The target is gp19 from Calidithermus, a T4-like virus tail tube protein, possibly represented here by one domain.

Target sequence: MSAIPVNAAFFSVEFGDKLKGVFREMSGLGSENEVTQQRATNAKGEVIWFQIPGNLKWNPVTLKQGITTDASSLSLWNWRKEIEEGKYEAAKTNGSIVMYNQAGEEVARWNFEGAWPSKISGPAPNANSNEVAIEELTLVYDKYIRVK

Its site is a patch of strands and neighboring loops, met mainly by helices 3 and 4 of a 93-residue minibinder.

Starting binder: SRSERALARVVRELYREFARAGGARRVYRRLRREFLREHRRQFGALSEIHELLLVAKLEYVLEQAYEYPEPEDEVVARMMRAVRNVRRDHLRQ

This is the structural model for those sequences.
């Protein structure tokens, strides 16, 4: 019996000219609403509760164990630098994440609007520098649409 | 096909080299370069993202086979199936 690895999928990531990469792990993606309850009394004097939608929240997506090209690696770190310099609106970029199974077939696709990197970590300073290694990338975004 | 057999031979050689290096990650850059060179020679270049997908899959297949030993022919076959599927996806783009 062969052991099945925990990470069975690959995620391609393209955000304009800021990032082109492939990651082994993705987590955190999703949306949710806060719910507020409002009390009222019906005609029989009974208390009833209405469920009222609150703030919509788009959860940051975390990508791990990534590879990019030399050019894309530089662009990614420059993208992060734009945020560090406070250029938030100029840094927002639209893009896509595509999930592939172990056989290399596309199985899911998400389109993102207004994304930017809130966190990037890479290899240790003395690692044999692959221009393609990214340990962790966290993207925040204004919204996504799952298109497949 | 002749091109698939040529690439398969390179995949086999890269697996053996990876195994001889004890699964060391420091060899990944050279393995990636040699794989892409042969793939491009046999089939032409793909988009940047699809070539990254191919090398990510290669590294995964080699790591899996090193950590959970399986017949060499199965390792090569699994990688070649991924190559065909990634190339098909590229052509749909």
């Amino acid at each position: 019996m062969s052991a099945i690895p925990v990470n069975a999928a690959f995620f391609s990531v393209e955000f304009g000219d800021k990032l082109k990469g492939v990651f082994r792990e993705m987590s955190g993606l999703g949306s949710e609403n806060e719910v507020t309850q409002q009390r009222a009394t019906n005609a029989k004097g009974e208390v009833i509760w209405f469920q009222i939608p609150g703030n919509l929240k788009w959860n940051p997506v975390t990508l791990k164990q990534g590879i990019t090209t030399d050019a894309s690696s530089l662009s990614l770190w420059n993208w992060r630098k734009e945020i560090e310099e406070g250029k938030y609106e100029a840094a927002k970029t639209n893009g896509s994440i595509v999930m592939y199974n172990q056989a290399g077939e596309e199985v899911a696709r998400w389109n993102f609007e207004g994304a930017w990197p809130s966190k990037i970590s890479g290899p240790a300073p003395n690692a044999n520098s692959n221009e393609v290694a990214i340990e962790e990338l966290t993207l925040v975004y204004d919204k996504y649409i799952r298109v497949k | 096909s002749r091109s698939e057999r040529a690439l398969a031979r390179v995949v086999r050689e890269l697996y053996r080299e990876f195994a001889r290096a004890g699964g060391a990650r420091r060899v990944y850059r050279r393995l990636r370069r040699e794989f892409l060179r042969e793939h491009r020679r046999q089939f032409g270049a793909l988009s940047e993202i699809h070539e990254l997908l191919l090398v990510a899959k290669l590294e995964y297949v080699l790591e899996q086979a090193y950590e959970y030993p399986e017949p060499e022919d199965e390792v090569v076959a699994r990688m070649m199936r991924a190559v065909r599927n990634v190339r098909r996806d590229h052509l749909r783009q």

Every structure here is modelled, and every effect on binding is judged by computation from the modelled interface, not measured. Each trial alters the template, meaning the best design so far, and is compared with it. All changes are in the binder.

What happens with R26Q/E48R/I49L, in helices 2 and 3? Predicted affinity falls sharply. In the template, R26 has no lasting contact, E48 forms a salt bridge with target K20 and a hydrogen bond to T69, and I49 rests against target S12, K20 and G21. The variant cannot be placed reliably. Arginine may repel K20, though three simultaneous changes leave the cause open.

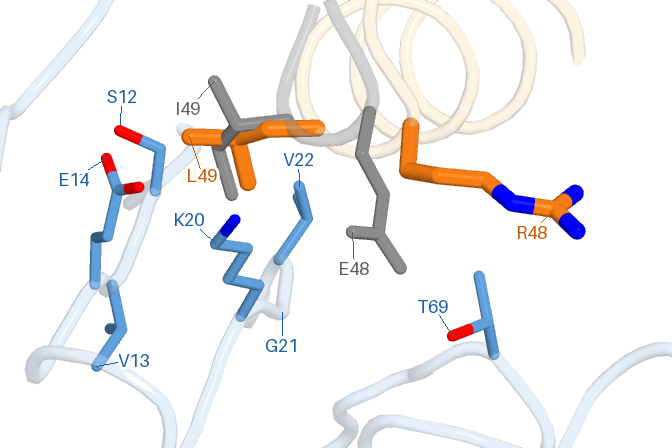
I49L and E48R near target S12, K20, G21 and T69, with old side chains gray, new ones orange and target residues blue. These views use one predicted model apiece and draw its polar contacts as dashes; the text goes by what most predictions agree on, which may be fewer bonds.

How does E48Y/L53K/E59Q, all in helix 3, fare? Computed binding goes far down, and no dependable pose emerges. E59 only grazes the target, but L53 sits against target F10, V22 and Y100. Burying lysine's charge there is probably costly, as may be losing the acid at 48.

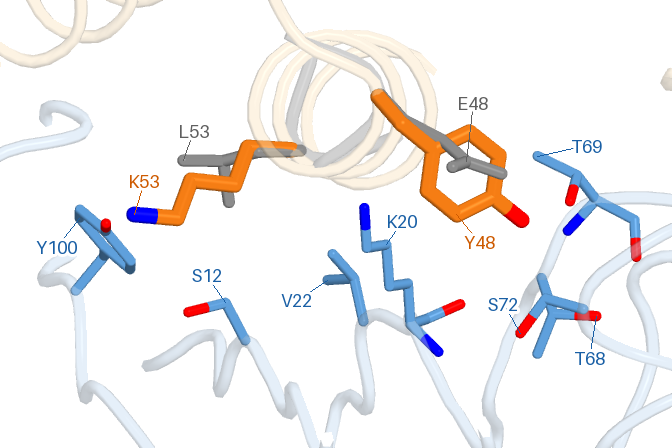
E48Y and L53K laid onto the template's pose, near target K20, V22, T69 and Y100.

What about H50Q/L52I in helix 3, with Y68F in a loop? The set is predicted to be harmful. L52 lies across target G21, V22 and I67 to T69; isoleucine, branching nearer the backbone, gains K20 but loses T68. Position 50 loses its faint touch on target Y100, position 68 leaves target A3, and binder D89 stops hydrogen bonding to Y100. Several small losses may add up.

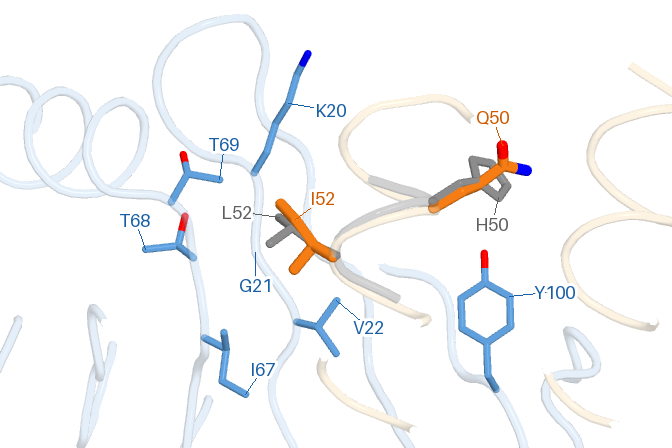
L52I and H50Q near target G21, V22, T68 and Y100.

What does Y28F do in helix 2? It is predicted to be harmless but no gain, so the template stays. Tyrosine just brushes target N130 and phenylalanine makes no lasting contact, suggesting that the hydroxyl matters little.

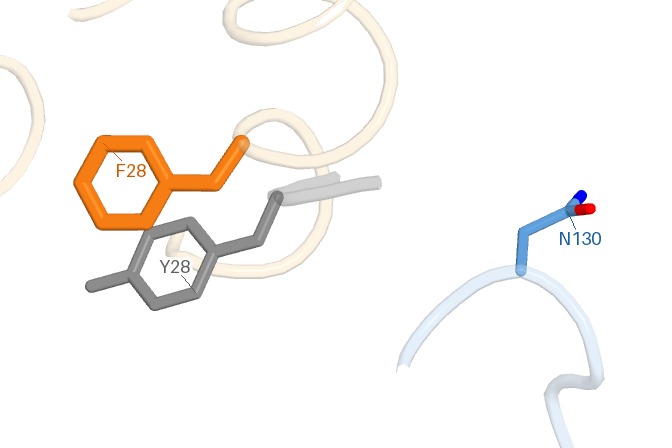
Y28F beside target N130.

Where does R26Q/E48D/I49M lead? Predicted affinity falls. Position 26 stays clear of the target. The shorter D48 keeps the salt bridge to target K20 but loses T69, while M49 loses target G21 and binder L53 slips off target F10. Retaining charge and hydrophobicity seems insufficient when reach and shape differ.

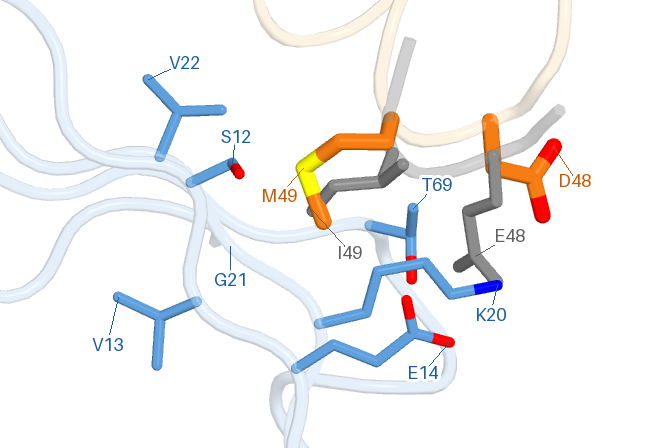
I49M and E48D near target S12, K20, G21 and T69.

How does helix 3 respond to E48N/L53I/E59G? Computed binding drops steeply, leaving the binder's position uncertain. Asparagine lacks E48's charge and reach, isoleucine reshapes the contact with target F10, V22 and Y100, and glycine tends to weaken helices. Any could contribute.

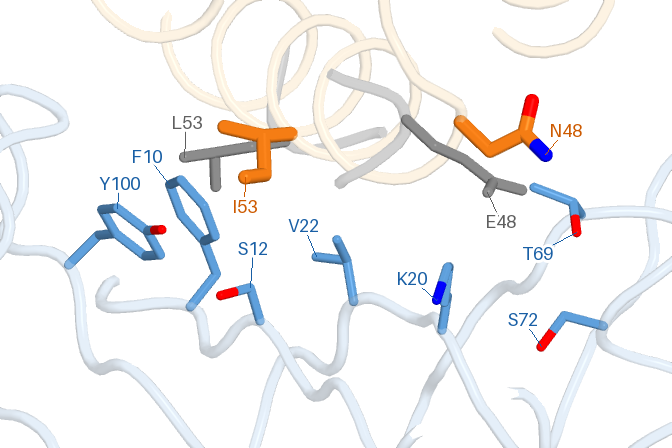
L53I and E48N near target F10, K20, V22, T69 and Y100.

What follows from E48L/I49Y/Y60S in the same helix? This is predicted to be very harmful, with no trustworthy pose. Leucine cannot hydrogen bond to target T69, tyrosine may crowd target G21, and serine removes the Y60 ring that lies against target F10 and hydrogen bonds to Q102.

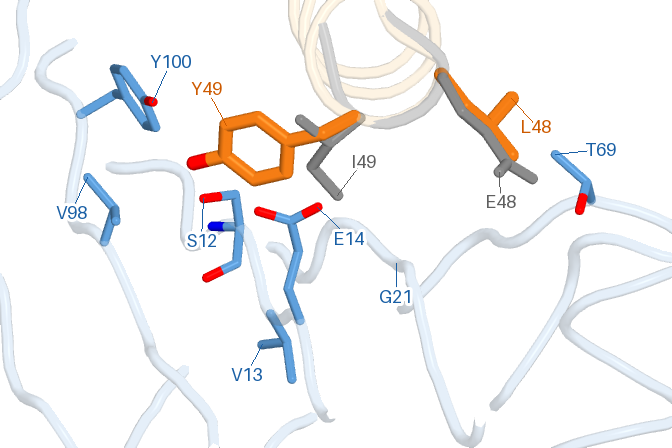
I49Y and E48L laid onto the template's pose, near target S12, G21 and T69.

What comes of R81V in helix 4? Predicted affinity rises, and this becomes the template. Arginine and valine both only skim target A103, while binder Q64 picks up target V6. The contacts do not really explain the gain.

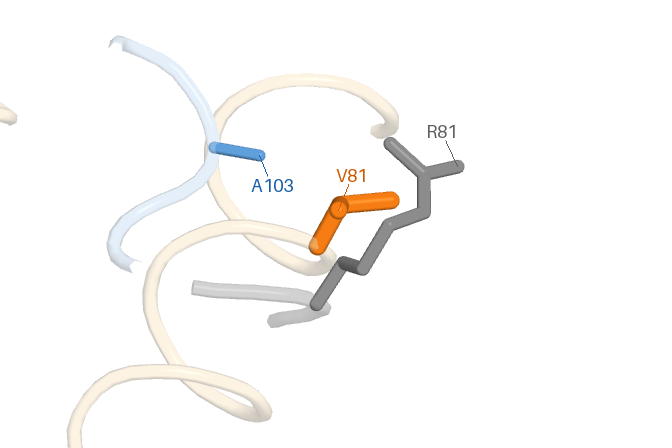
R81V beside target A103.

How does I49T/L52F in helix 3 perform alongside the loop change E70D? Computed binding goes down heavily, and the model finds no secure placement. E70 has no regular partner. Threonine offers less nonpolar surface to target G21 and V22 than I49 did, and phenylalanine may be too bulky for L52's seat beside them.

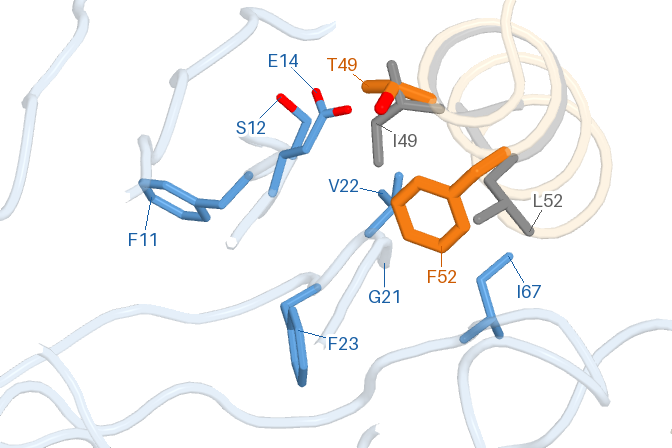
L52F and I49T laid onto the template's pose, near target S12, G21, V22 and I67.

And A56I/E63M/N85K, spanning helices 3 and 4? Predicted affinity falls a long way, with the pose unresolved. A56 fits against target F10 and V22, where isoleucine may lack room. The other changes remove E63's salt bridge to target R24 and the N85 amide that hydrogen bonds to the backbone of target A103.

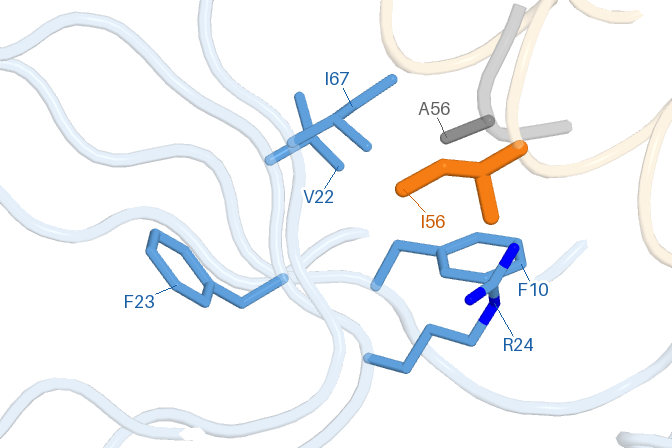
A56I near target F10, V22 and R24.

What does L53F do alone? It is predicted to be strongly harmful. The ring keeps target F10, V22 and Y100 and even reaches G104, but binder N85 loses G104, D89 loses its hydrogen bond to Y100, and Q64 leaves target V6. The extra bulk plausibly disturbs helix 4's seating, so touching more residues need not mean fitting better.

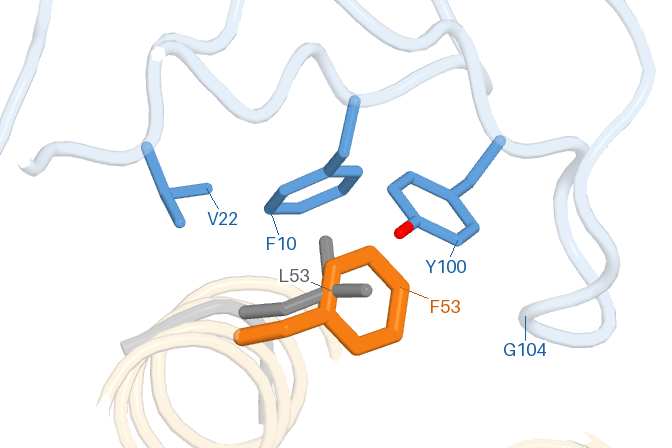
L53F among target F10, V22, Y100 and G104.

What is the effect of I49Q in helix 3 with E74W/D89V in helix 4? Computed binding goes far down. Q49 trades nonpolar packing for hydrogen bonds to target S12 and the G21 backbone, V89 gives up target Y100, and position 74 remains out of contact. The binder shifts and its L53 loses target F10. The new hydrogen bonds apparently cannot cover these losses.

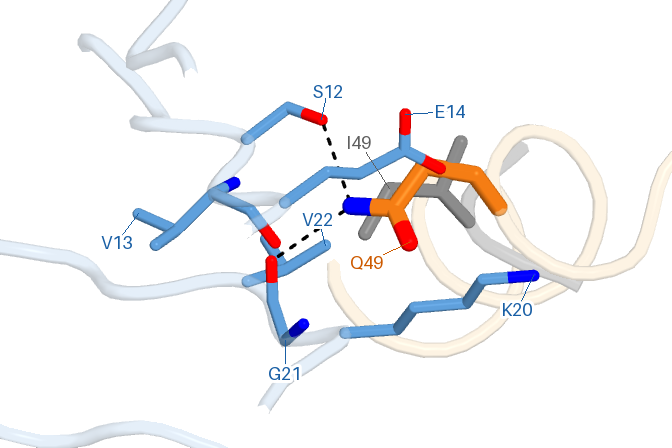
I49Q near target S12, K20, G21 and V22.

How does E48R/L53F/A82F turn out? Predicted affinity plunges, and no pose is dependable. L53F was already damaging alone, and arginine again brings positive charge toward target K20. A82, in helix 4, hardly meets target A103, and its change cannot be judged separately.

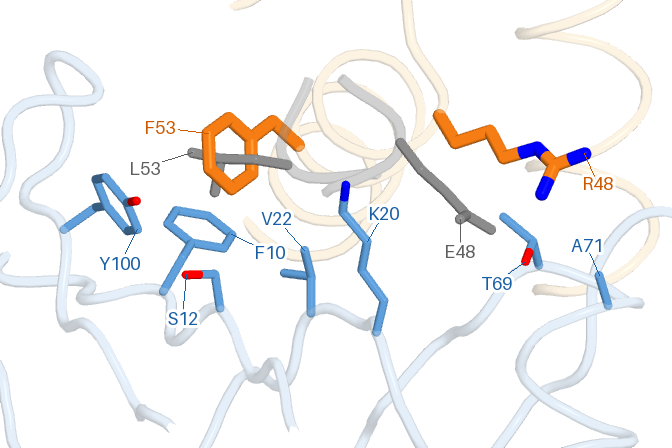
L53F and E48R near target F10, K20, V22 and Y100.

What about R29K/L52E/E74D, across three helices? The combination is predicted to be very harmful, leaving no reliable arrangement. Neither R29 nor E74 holds the target in this template. Suspicion therefore falls on L52E, which puts a charge against nonpolar target V22 and I67.

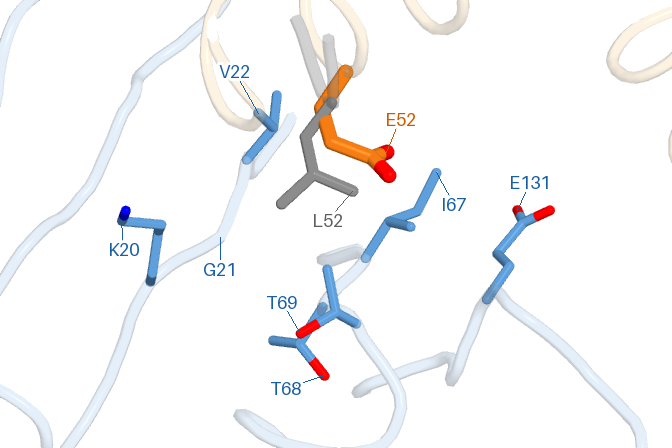
L52E near target G21, V22, I67 and T69.

Where does L53M/E59A, plus Q93F at the binder's end, lead? Computed binding drops sharply, and the pose becomes uncertain. E59 and Q93 only graze target R24 and R109, respectively. Flexible methionine may fill the space by target F10, V22 and Y100 less well than leucine, though it is not tested alone.

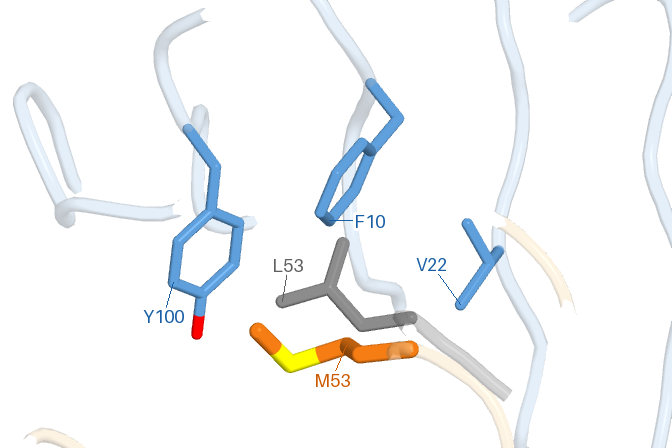
L53M among target F10, V22 and Y100.

What happens with R29Y/A56L/V86A, in helices 2, 3 and 4? Predicted affinity falls. Y29 newly meets target V132 and A133, L56 spreads beyond target F10 and V22 to F23, R24 and I67, and A86 loses a faint contact with target G104. The binder shifts, breaking its N85 hydrogen bond to target A103. Leucine may be wedging the partners out of register.

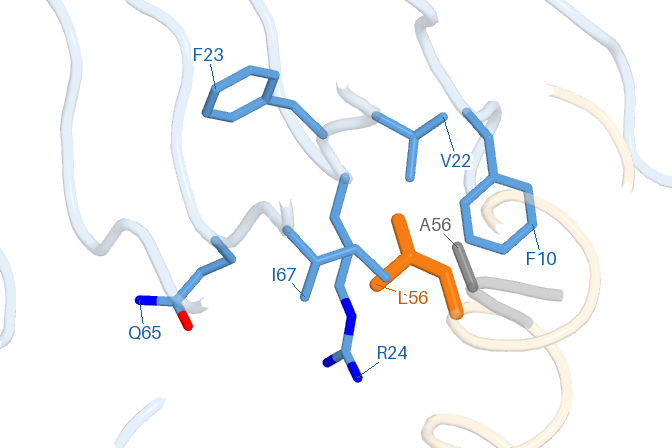
A56L near target F10, V22, F23, R24 and I67.

What results from Y28L/V55L/K57L, in helices 2 and 3? Computed binding goes up greatly, making this the template. Position 28 stays off the target. V55 only brushed target I67, whereas L55 leans on target E131. L57 keeps lysine's packing against target F10 and Q102 without its hydrogen bonds to the N101 and Q102 backbone. The salt bridges from binder E48 and E63 also disappear. Nonpolar packing and leucine's liking for helices may outweigh those losses, but no single change can be credited.

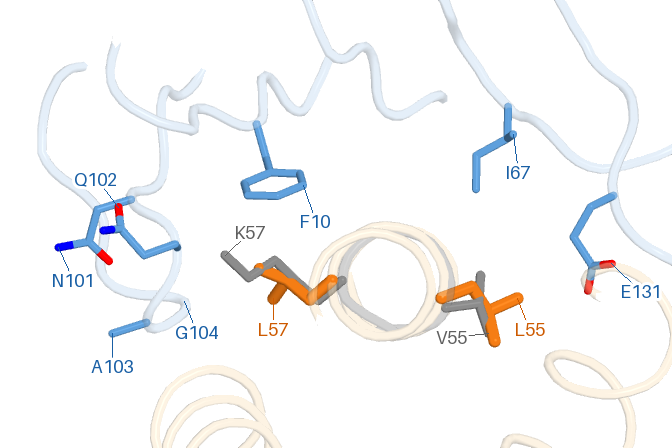
K57L and V55L near target F10, I67, Q102 and E131.

How does E48Y/L52W/V86Y fare? Predicted affinity falls steeply, with no credible placement. Large rings replace E48 at target T69, L52 over target G21 and V22, and V86 against target G104. Crowding is a likely explanation, since the target's glycines let the binder approach closely.

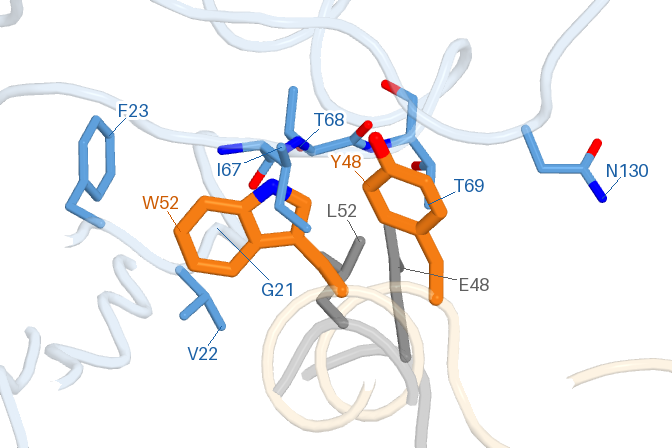
L52W and E48Y laid onto the template's pose, near target G21, V22, I67 and T69.

The best design carries R81V and Y28L/V55L/K57L. Its interface is modelled with confidence, and its predicted binding is far better than the start's.

Final binder: SRSERALARVVRELYREFARAGGARRVLRRLRREFLREHRRQFGALSEIHELLLLALLEYVLEQAYEYPEPEDEVVARMMVAVRNVRRDHLRQ

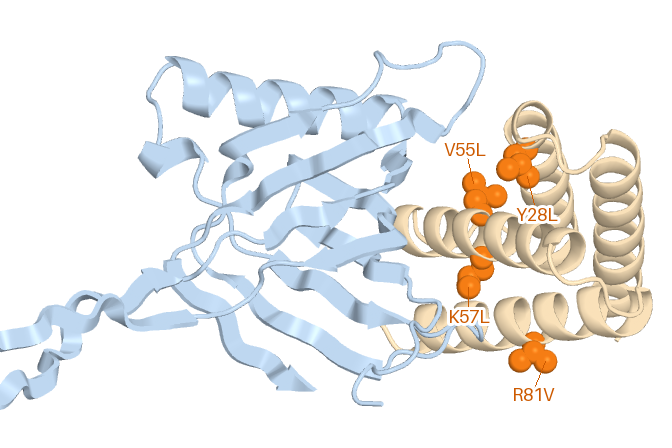
The final complex, with the target pale blue, the binder pale orange and side chains differing from the start as orange spheres.

For this target, the predictions favor a closely fitted aliphatic face on binder helix 3: I49 over target S12 and G21, L52 across V22 and I67 to T69, L53 against F10, V22 and Y100, and a small A56 at F10. Leucines at 55 and 57 and valine at 81 belong to the favored design, though only the valine is tested alone.

Around that core, the predictions favor keeping binder E48 long enough to hydrogen bond to target T69, Y60 aromatic beside target F10, and N85 and D89 able to hydrogen bond to target A103 and Y100. They disfavor phenylalanine at 53 most directly. On the weaker evidence of combined changes, they also argue against replacing E48, putting polar or charged groups at 49, 52 or 53, and adding bulk at 49, 52 or 56.